# A Helical Minibinder Against a Head-Tail Joining Protein

The binder covered a mixed surface on the head-tail joining protein of Klebsiella aerogenes. Phenylalanines from a target helix and isoleucines from nearby strands formed a hydrophobic patch, bordered by acidic side chains, a serine-bearing loop and the N-terminal segment.

Target sequence: MSRAFNNNQIDSFLNAFGEIINVDGISVPSIVEMRNIEIETGDGFIAVDEHWFTCRKSDVPDIDMGSAVIIRGQTLSVFDIIDDLSGIIDVTARRK

Starting binder sequence: SEELEEAMKDFRQLMHMIRLMKRLLRRTGDRRKAEKLRRHIKIDKKKAEEALAEVERLIREEAQ

Folding the sequences together gives this model.
């Protein structure tokens, strides 16, 4: 009962604000953001583009660290997964 | 219980969606997108209040 109520809204939201990405060969609707971060190296910092995407956990049941992600033609690897047990996950991915 | 677990998941999902929409709203420069986000946020906040009330009701019932 309550799941049907929430699922319809998530679908509508993903259709309105999301895009299709590829996770391990599977097409997945998601909300994609990009942020520039600085990563400390031994001698300073480098600027790296980090992609953040949010999707249904059920759409990516086998996602794990290092999973291959394609966003807007760019090949990335999963760096972190945040699962708050909502059925929705936030994932960060970076170029190798 | 199974019913409580589902109610908690619904509440968590609404709160997650609200946080995501607020984040997108801060970064969008598109007026039409921003208005749509504000509308969705308002709707989901009301639903989250209802979901929290259901969670609280179920907690009380299971404590008996």
């Amino acid at each position: 009962m309550s799941r049907a109520f929430n699922n319809n809204q998530i679908d509508s939201f993903l259709n309105a604000f999301g895009e299709i990405i590829n996770v391990d060969g599977i097409s997945v609707p998601s909300i994609v953001e990009m942020r520039n971060i600085e990563i400390e190296t031994g001698d300073g910092f480098i600027a790296v583009d980090e992609h953040w995407f949010t999707c249904r956990k059920s759409d990516v049941p086998d996602i794990d660290m290092g999973s291959a992600v394609i966003i807007r033609g760019q090949t990335l690897s999963v760096f972190d997964i945040i699962d708050d047990l909502s059925g929705i996950i936030d994932v960060t991915a970076r170029r190798k | 219980s199974e019913e409580l677990e589902e109610a908690m998941k619904d509440f968590r999902q609404l709160m997650h969606m609200i946080r995501l929409m607020k984040r997108l709203l801060r970064r969008t420069g598109d007026r039409r997108k921003a208005e749509k986000l504000r509308r969705h946020i308002k709707i989901d906040k009301k639903k989250a209040e209802e979901a929290l009330a259901e969670v609280e009701r179920l907690i009380r019932e299971e404590a008996q």

In the starting model, binder helix 1 laid M17, L20, M21 and L24 across the patch formed by target F13, I31 and I88. Its H16, R19, R23 and R27 met the acidic rim of target E33, D84 and D90, while helix 2 covered target Q9, F13 and F17.

All structures and binding effects described here were computed, and none was measured. Each design was made from, and compared with, the best sequence up to that point, called the parent.

## The hydrophobic patch and its rim

The M21A design outperformed the starting binder by a wide margin in silico. Binder M21 had rested against target F13, and alanine kept that contact with much less bulk. Nearby, binder M17 moved from target F13 toward Q9 and I10, while binder Q13 lost contact with target I10. The methionine may have crowded the aromatic ring, so that a smaller residue let the helix settle more comfortably. M21A was carried forward as the new parent.

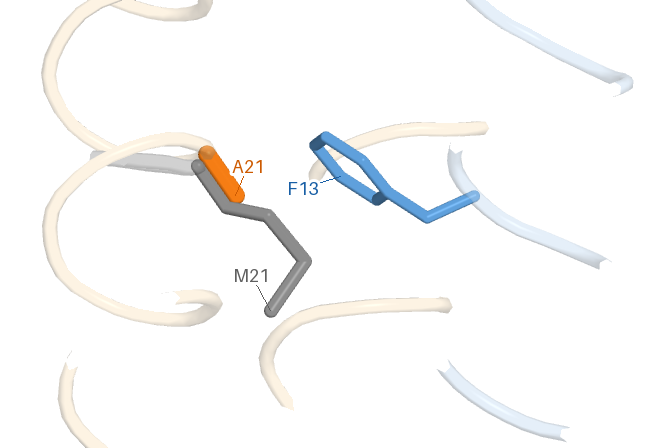
The M21A swap beside target F13, with the old side chain in gray, the new one in orange and the target in blue. In every panel, a dashed line is a polar contact in that particular model; the text goes by what most predictions agree on, which may be fewer bonds.

R27T left the prediction essentially unchanged and was not kept. Binder R27 had formed a salt bridge with target E33 but also lay against the positively charged target R35. Threonine made no lasting contact with the target, so the loss of an attraction may have been offset by relief from a repulsion.

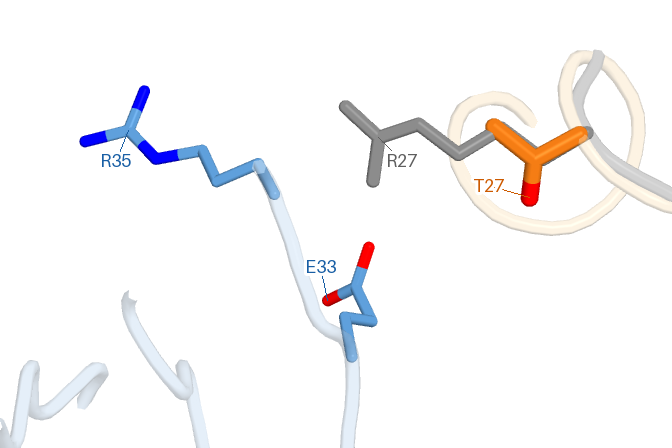
Binder swap R27T with target E33 and R35.

## The serine loop and N-terminal segment

Q13L+D44N came out level with the parent in the prediction, and neither swap was retained. Leucine at binder position 13 gave up glutamine's hydrogen bond to the backbone of target S86, but still touched target S86 and I88 and also reached N6. On helix 2, asparagine preserved the hydrogen bond from binder position 44 to target Q9. The backbone bond therefore appeared dispensable, or at least replaceable by packing.

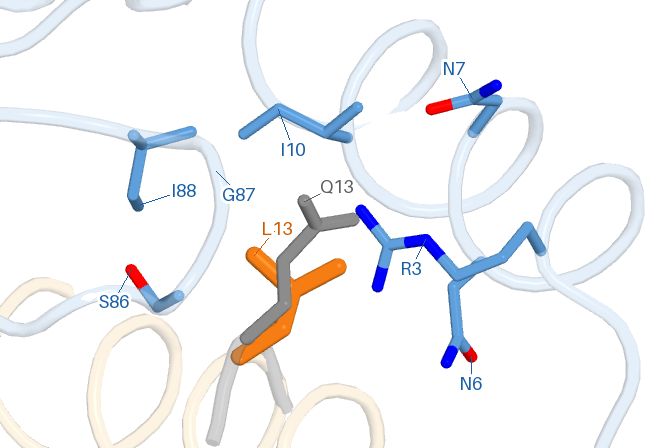
Binder swap Q13L among target residues including N6, S86 and I88.

With K9T+L14Y, the modelled interaction became much weaker. Binder K9 had leaned on target S86, whereas the shorter threonine only grazed that loop. Tyrosine at binder position 14 kept leucine's contact with target N6, added a hydrogen bond to it and reached target Q9, yet these gains did not rescue the design. Threonine's low preference for helices or tyrosine's bulk could have been responsible, but the pairing left the cause unresolved.

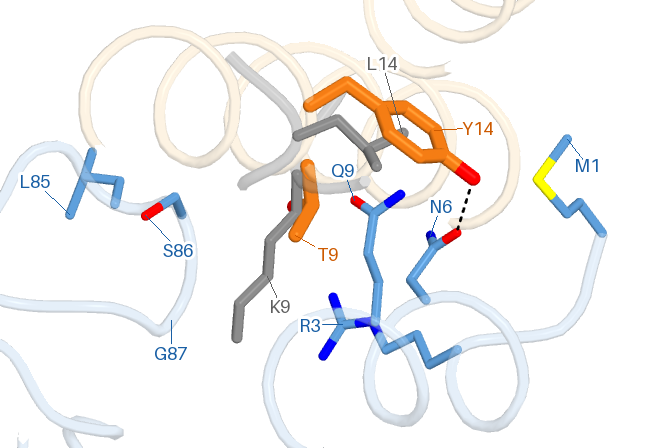
Binder swaps K9T+L14Y near target R3, N6, Q9, L85 and S86.

## The phenylalanines and neighboring strands

A21G performed about as well as the parent in silico, and alanine stayed. Glycine at binder position 21 made only glancing contact with target F13, where alanine's methyl group had fitted against the ring. This suggested that the earlier gain came mainly from removing methionine's bulk and owed little to the methyl contact.

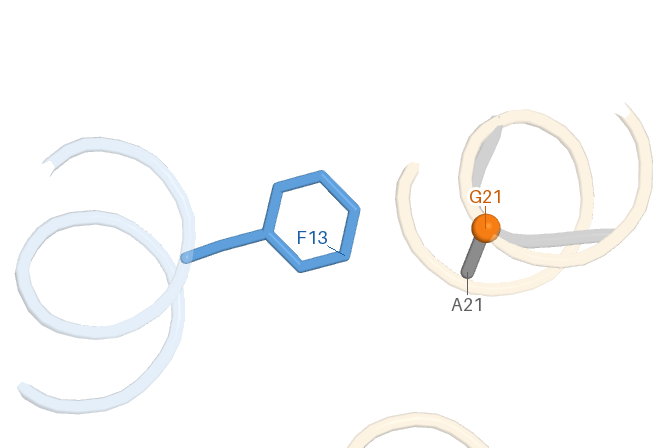
Binder swap A21G next to target F13.

L37A came out behind in the prediction. From helix 2, binder L37 had spanned target F13 and F17, but alanine lost the former and scarcely reached the latter. Binder L24 picked up a contact with target F17 without making up the difference. Unlike position 21, this site seemed to need a side chain large enough to cover the aromatic surface.

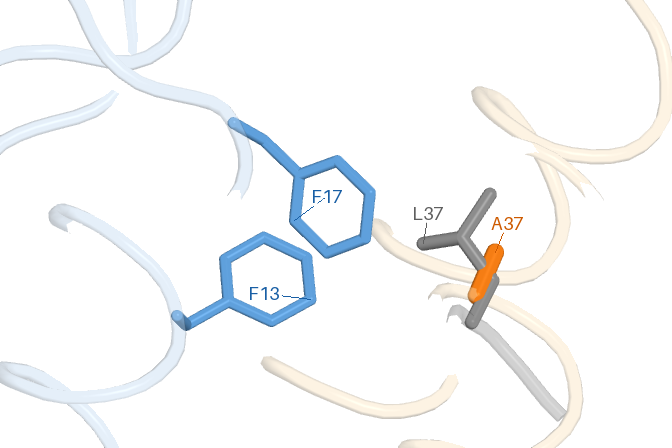
Binder swap L37A with target F13 and F17.

H16G+H40L underperformed the parent severely in silico. Binder H16 had hydrogen-bonded to target D84, S86 and D90 while resting on I88, an arrangement suited to a flat ring with polar nitrogens. Glycine erased those bonds and may also have loosened the helix. Binder H40 had touched target S12, F13 and F17, of which leucine retained only F13. The binder also shifted on the target. Loss of the H16 network was a plausible main cause, although neither swap was tested alone.

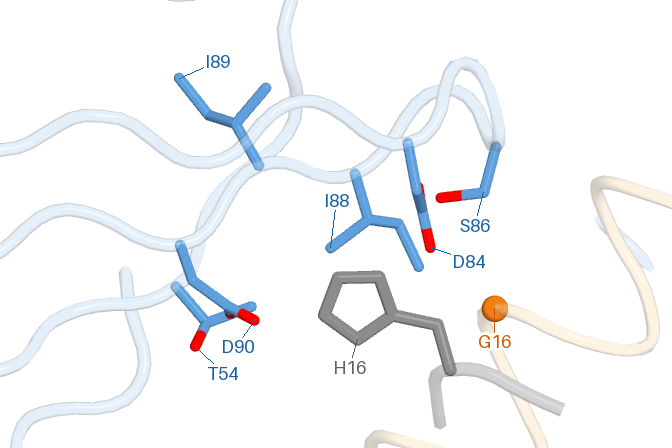
Binder swap H16G amid target residues including D84, S86, I88 and D90.

L24F+L37Q was expected to hurt binding greatly. In the parent, binder L24 had fitted against target F13, I31 and E33, and binder L37 against target F13 and F17. The altered binder could not be placed reliably, so its contacts were unknown. A rigid ring could have crowded the patch, and a polar amide would be costly to bury there, but both explanations remained conjecture.

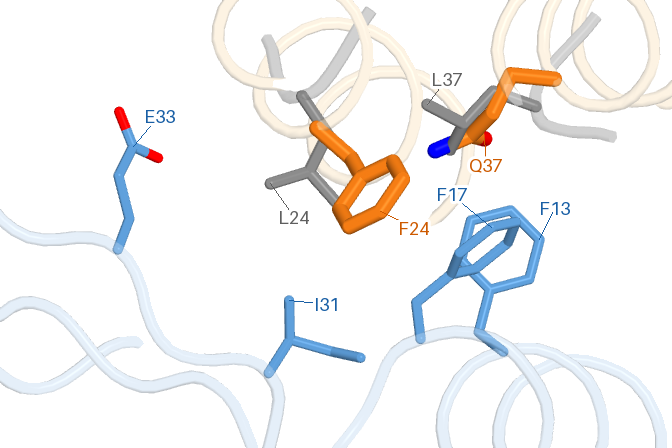
Binder swaps L24F+L37Q with target F13, F17, I31 and E33.

## The flanks of the patch

K9R made no appreciable difference to the modelled interaction, and lysine was kept. Arginine at binder position 9 maintained the contact with target S86 and no longer sat close to the like charge of target R3. Either long, basic side chain seemed adequate at this edge.

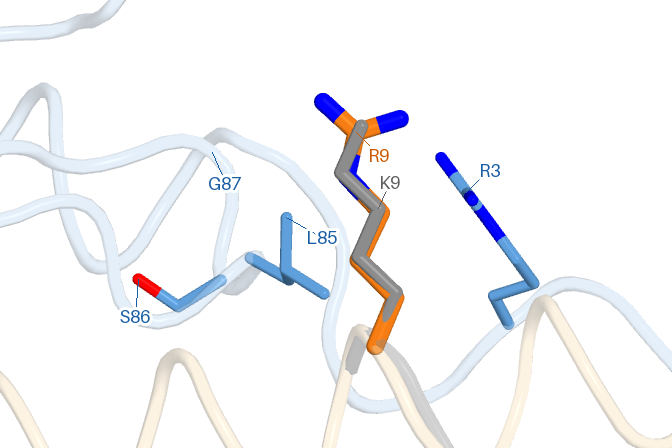
Binder swap K9R near target R3, L85, S86 and G87.

K9R+I43E fell behind the parent in the prediction. This time binder R9 only brushed target L85. Binder I43 had made marginal contact with target Q9, and glutamate found no stable partner on the target. Because K9R alone was neutral, I43E was the likelier cause. So slight a lost contact explained little, and the new charge may instead have disturbed the packing of the binder's own helices.

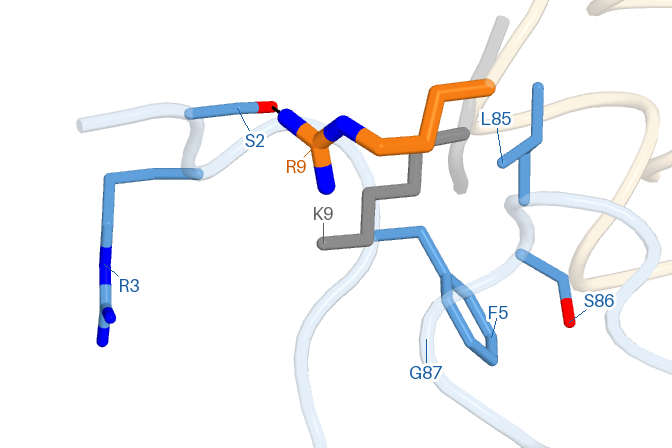
The K9R swap of K9R+I43E, near target R3, F5, L85 and S86.

The modelled interaction weakened with K33E+L37A. Both new binder residues touched target F17, but position 37 again lost target F13, as did binder L24. The outcome resembled that of L37A alone, which pointed to the missing leucine and showed no clear effect of reversing the charge at position 33.

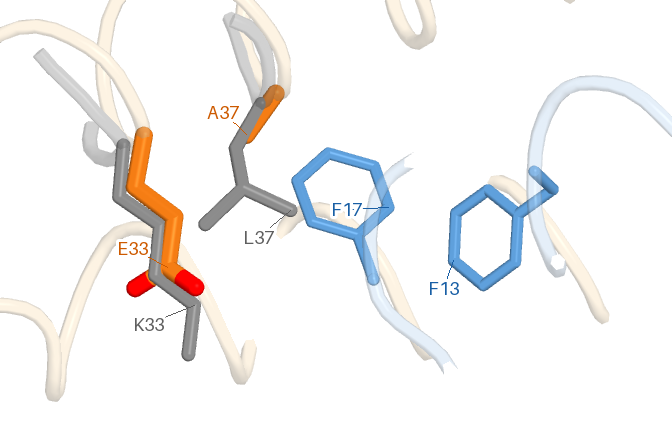
Binder swaps K33E+L37A beside target F13 and F17.

L14I underperformed in silico. Binder L14 had lain against target N6, whereas isoleucine held no persistent target contact. Elsewhere, binder H40 lost target S12, although binder R23 gained a salt bridge to target D90. Isoleucine matches leucine in size but branches closer to the backbone, so shape probably mattered here more than hydrophobicity.

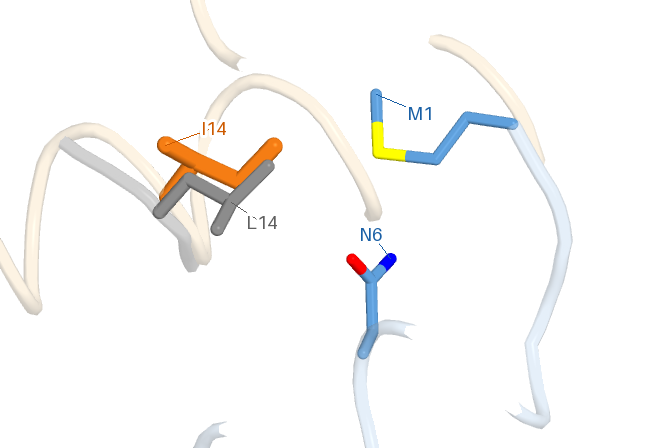
Binder swap L14I with target M1 and N6.

## The acidic rim

R23Y was expected to hurt binding. Binder R23 had both lain against target E33 and formed a salt bridge with it. Tyrosine preserved the contact but could not pair with the charge, which probably accounted for the decline.

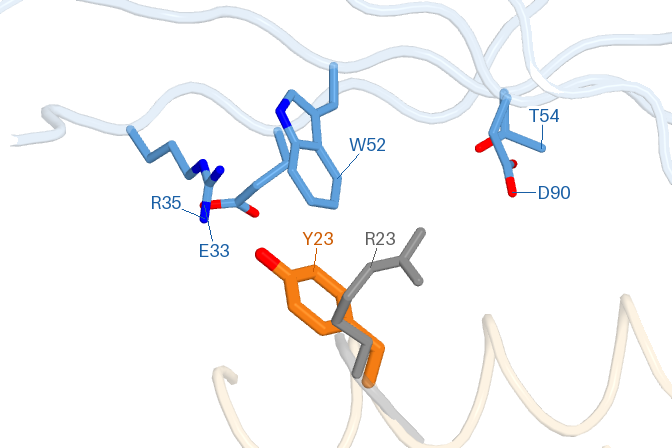
Binder swap R23Y among target E33, R35, W52, T54 and D90.

R23F also came out behind the parent in the prediction. Phenylalanine likewise touched target E33 without a salt bridge. Rings with and without a hydroxyl fared similarly, strengthening the inference that binder position 23 benefited from a positive charge.

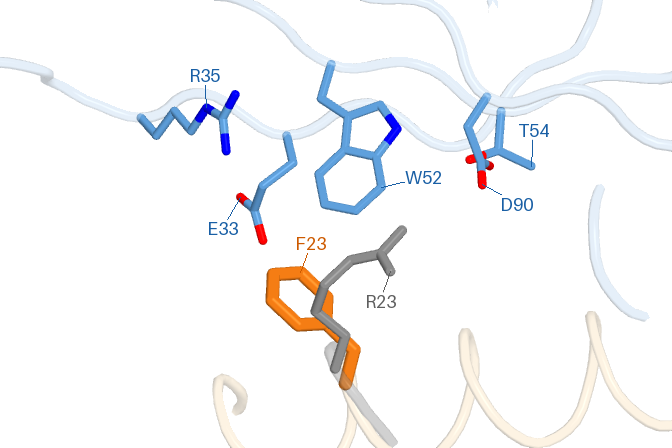
Binder swap R23F among target E33, R35, W52, T54 and D90.

R23Y+L37M made the modelled interaction far weaker. Binder Y23 reached target W52 as well as E33 but still lacked the salt bridge, and binder M37 held target F17 while losing F13. The drop exceeded that of R23Y alone, suggesting that flexible methionine was a poor substitute for branched leucine, at least in this combination. The parent still carried only M21A.

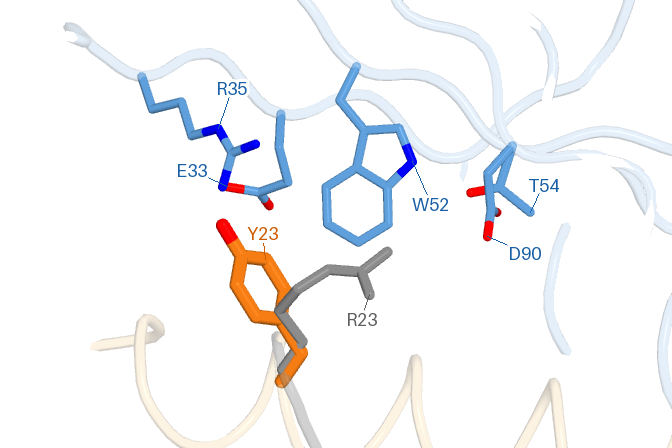
The R23Y swap of R23Y+L37M, near target E33, R35 and W52.

## The N-terminal segment and target helix

Q13A+K33R outperformed the parent in silico, and both swaps were kept. Binder A13 gave up glutamine's contacts with target S86 and I88 and met target F5 instead. Binder D10 left target N6 to touch F5 and hydrogen-bond to the backbone of target A4, which binder L14 now contacted too. Arginine at binder position 33 lay against target F17, as lysine had. These changes suggested that alanine made room for the target's N-terminal segment, but no design separated the two swaps.

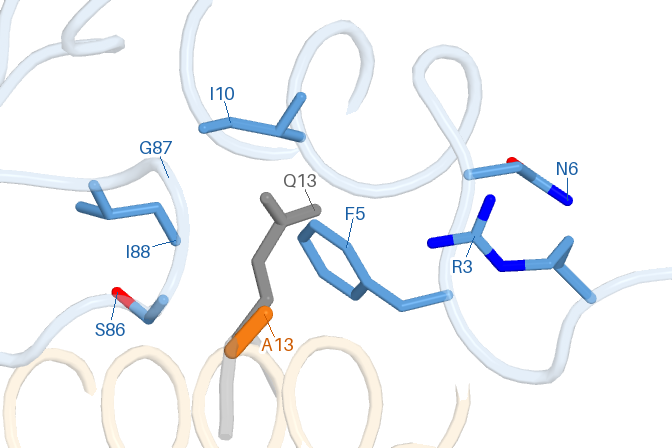
Binder swap Q13A with target residues including F5, N6, S86 and I88.

## The interface as a whole

The best design overall was M21A+Q13A+K33R. It came out far ahead of the starting binder in the prediction, and its interface was modelled with confidence.

Final binder sequence: SEELEEAMKDFRALMHMIRLAKRLLRRTGDRRRAEKLRRHIKIDKKKAEEALAEVERLIREEAQ

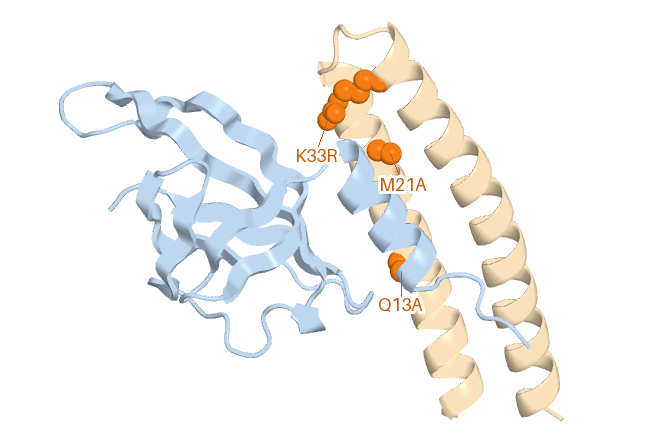
The whole final complex, with the target in pale blue, the binder in pale orange and the side chains that differ from the start as orange spheres.

The predictions favored a closely fitted hydrophobic center, with binder M17, L20, L24 and L37 covering target F13, F17, I31 and I88. Size had to match each site. Binder position 21 did best with alanine or glycine, whereas position 37 did best with leucine, which reached both phenylalanines. Near target A4 and F5, the favored binder residues were leucine at 14 and alanine at 13, the latter tested only alongside R33.

Around that center, the predictions favored polar partners for the acidic rim, most clearly binder R23 against target E33. They also favored keeping the histidine pair, with binder H16 bonded to target D84, S86 and D90 and binder H40 against the target helix. Binder R19 paired with target D84 but, like M17 and L20, was never varied. Binder position 9 tolerated arginine, and position 27 tolerated threonine.

The binder choices to avoid, on this computed evidence, were methionine's bulk at 21, alanine at 37, isoleucine at 14 and an uncharged ring at 23. Paired swaps also cast doubt on threonine at 9, tyrosine at 14, glycine at 16, phenylalanine at 24, glutamine or methionine at 37, leucine at 40 and glutamate at 43.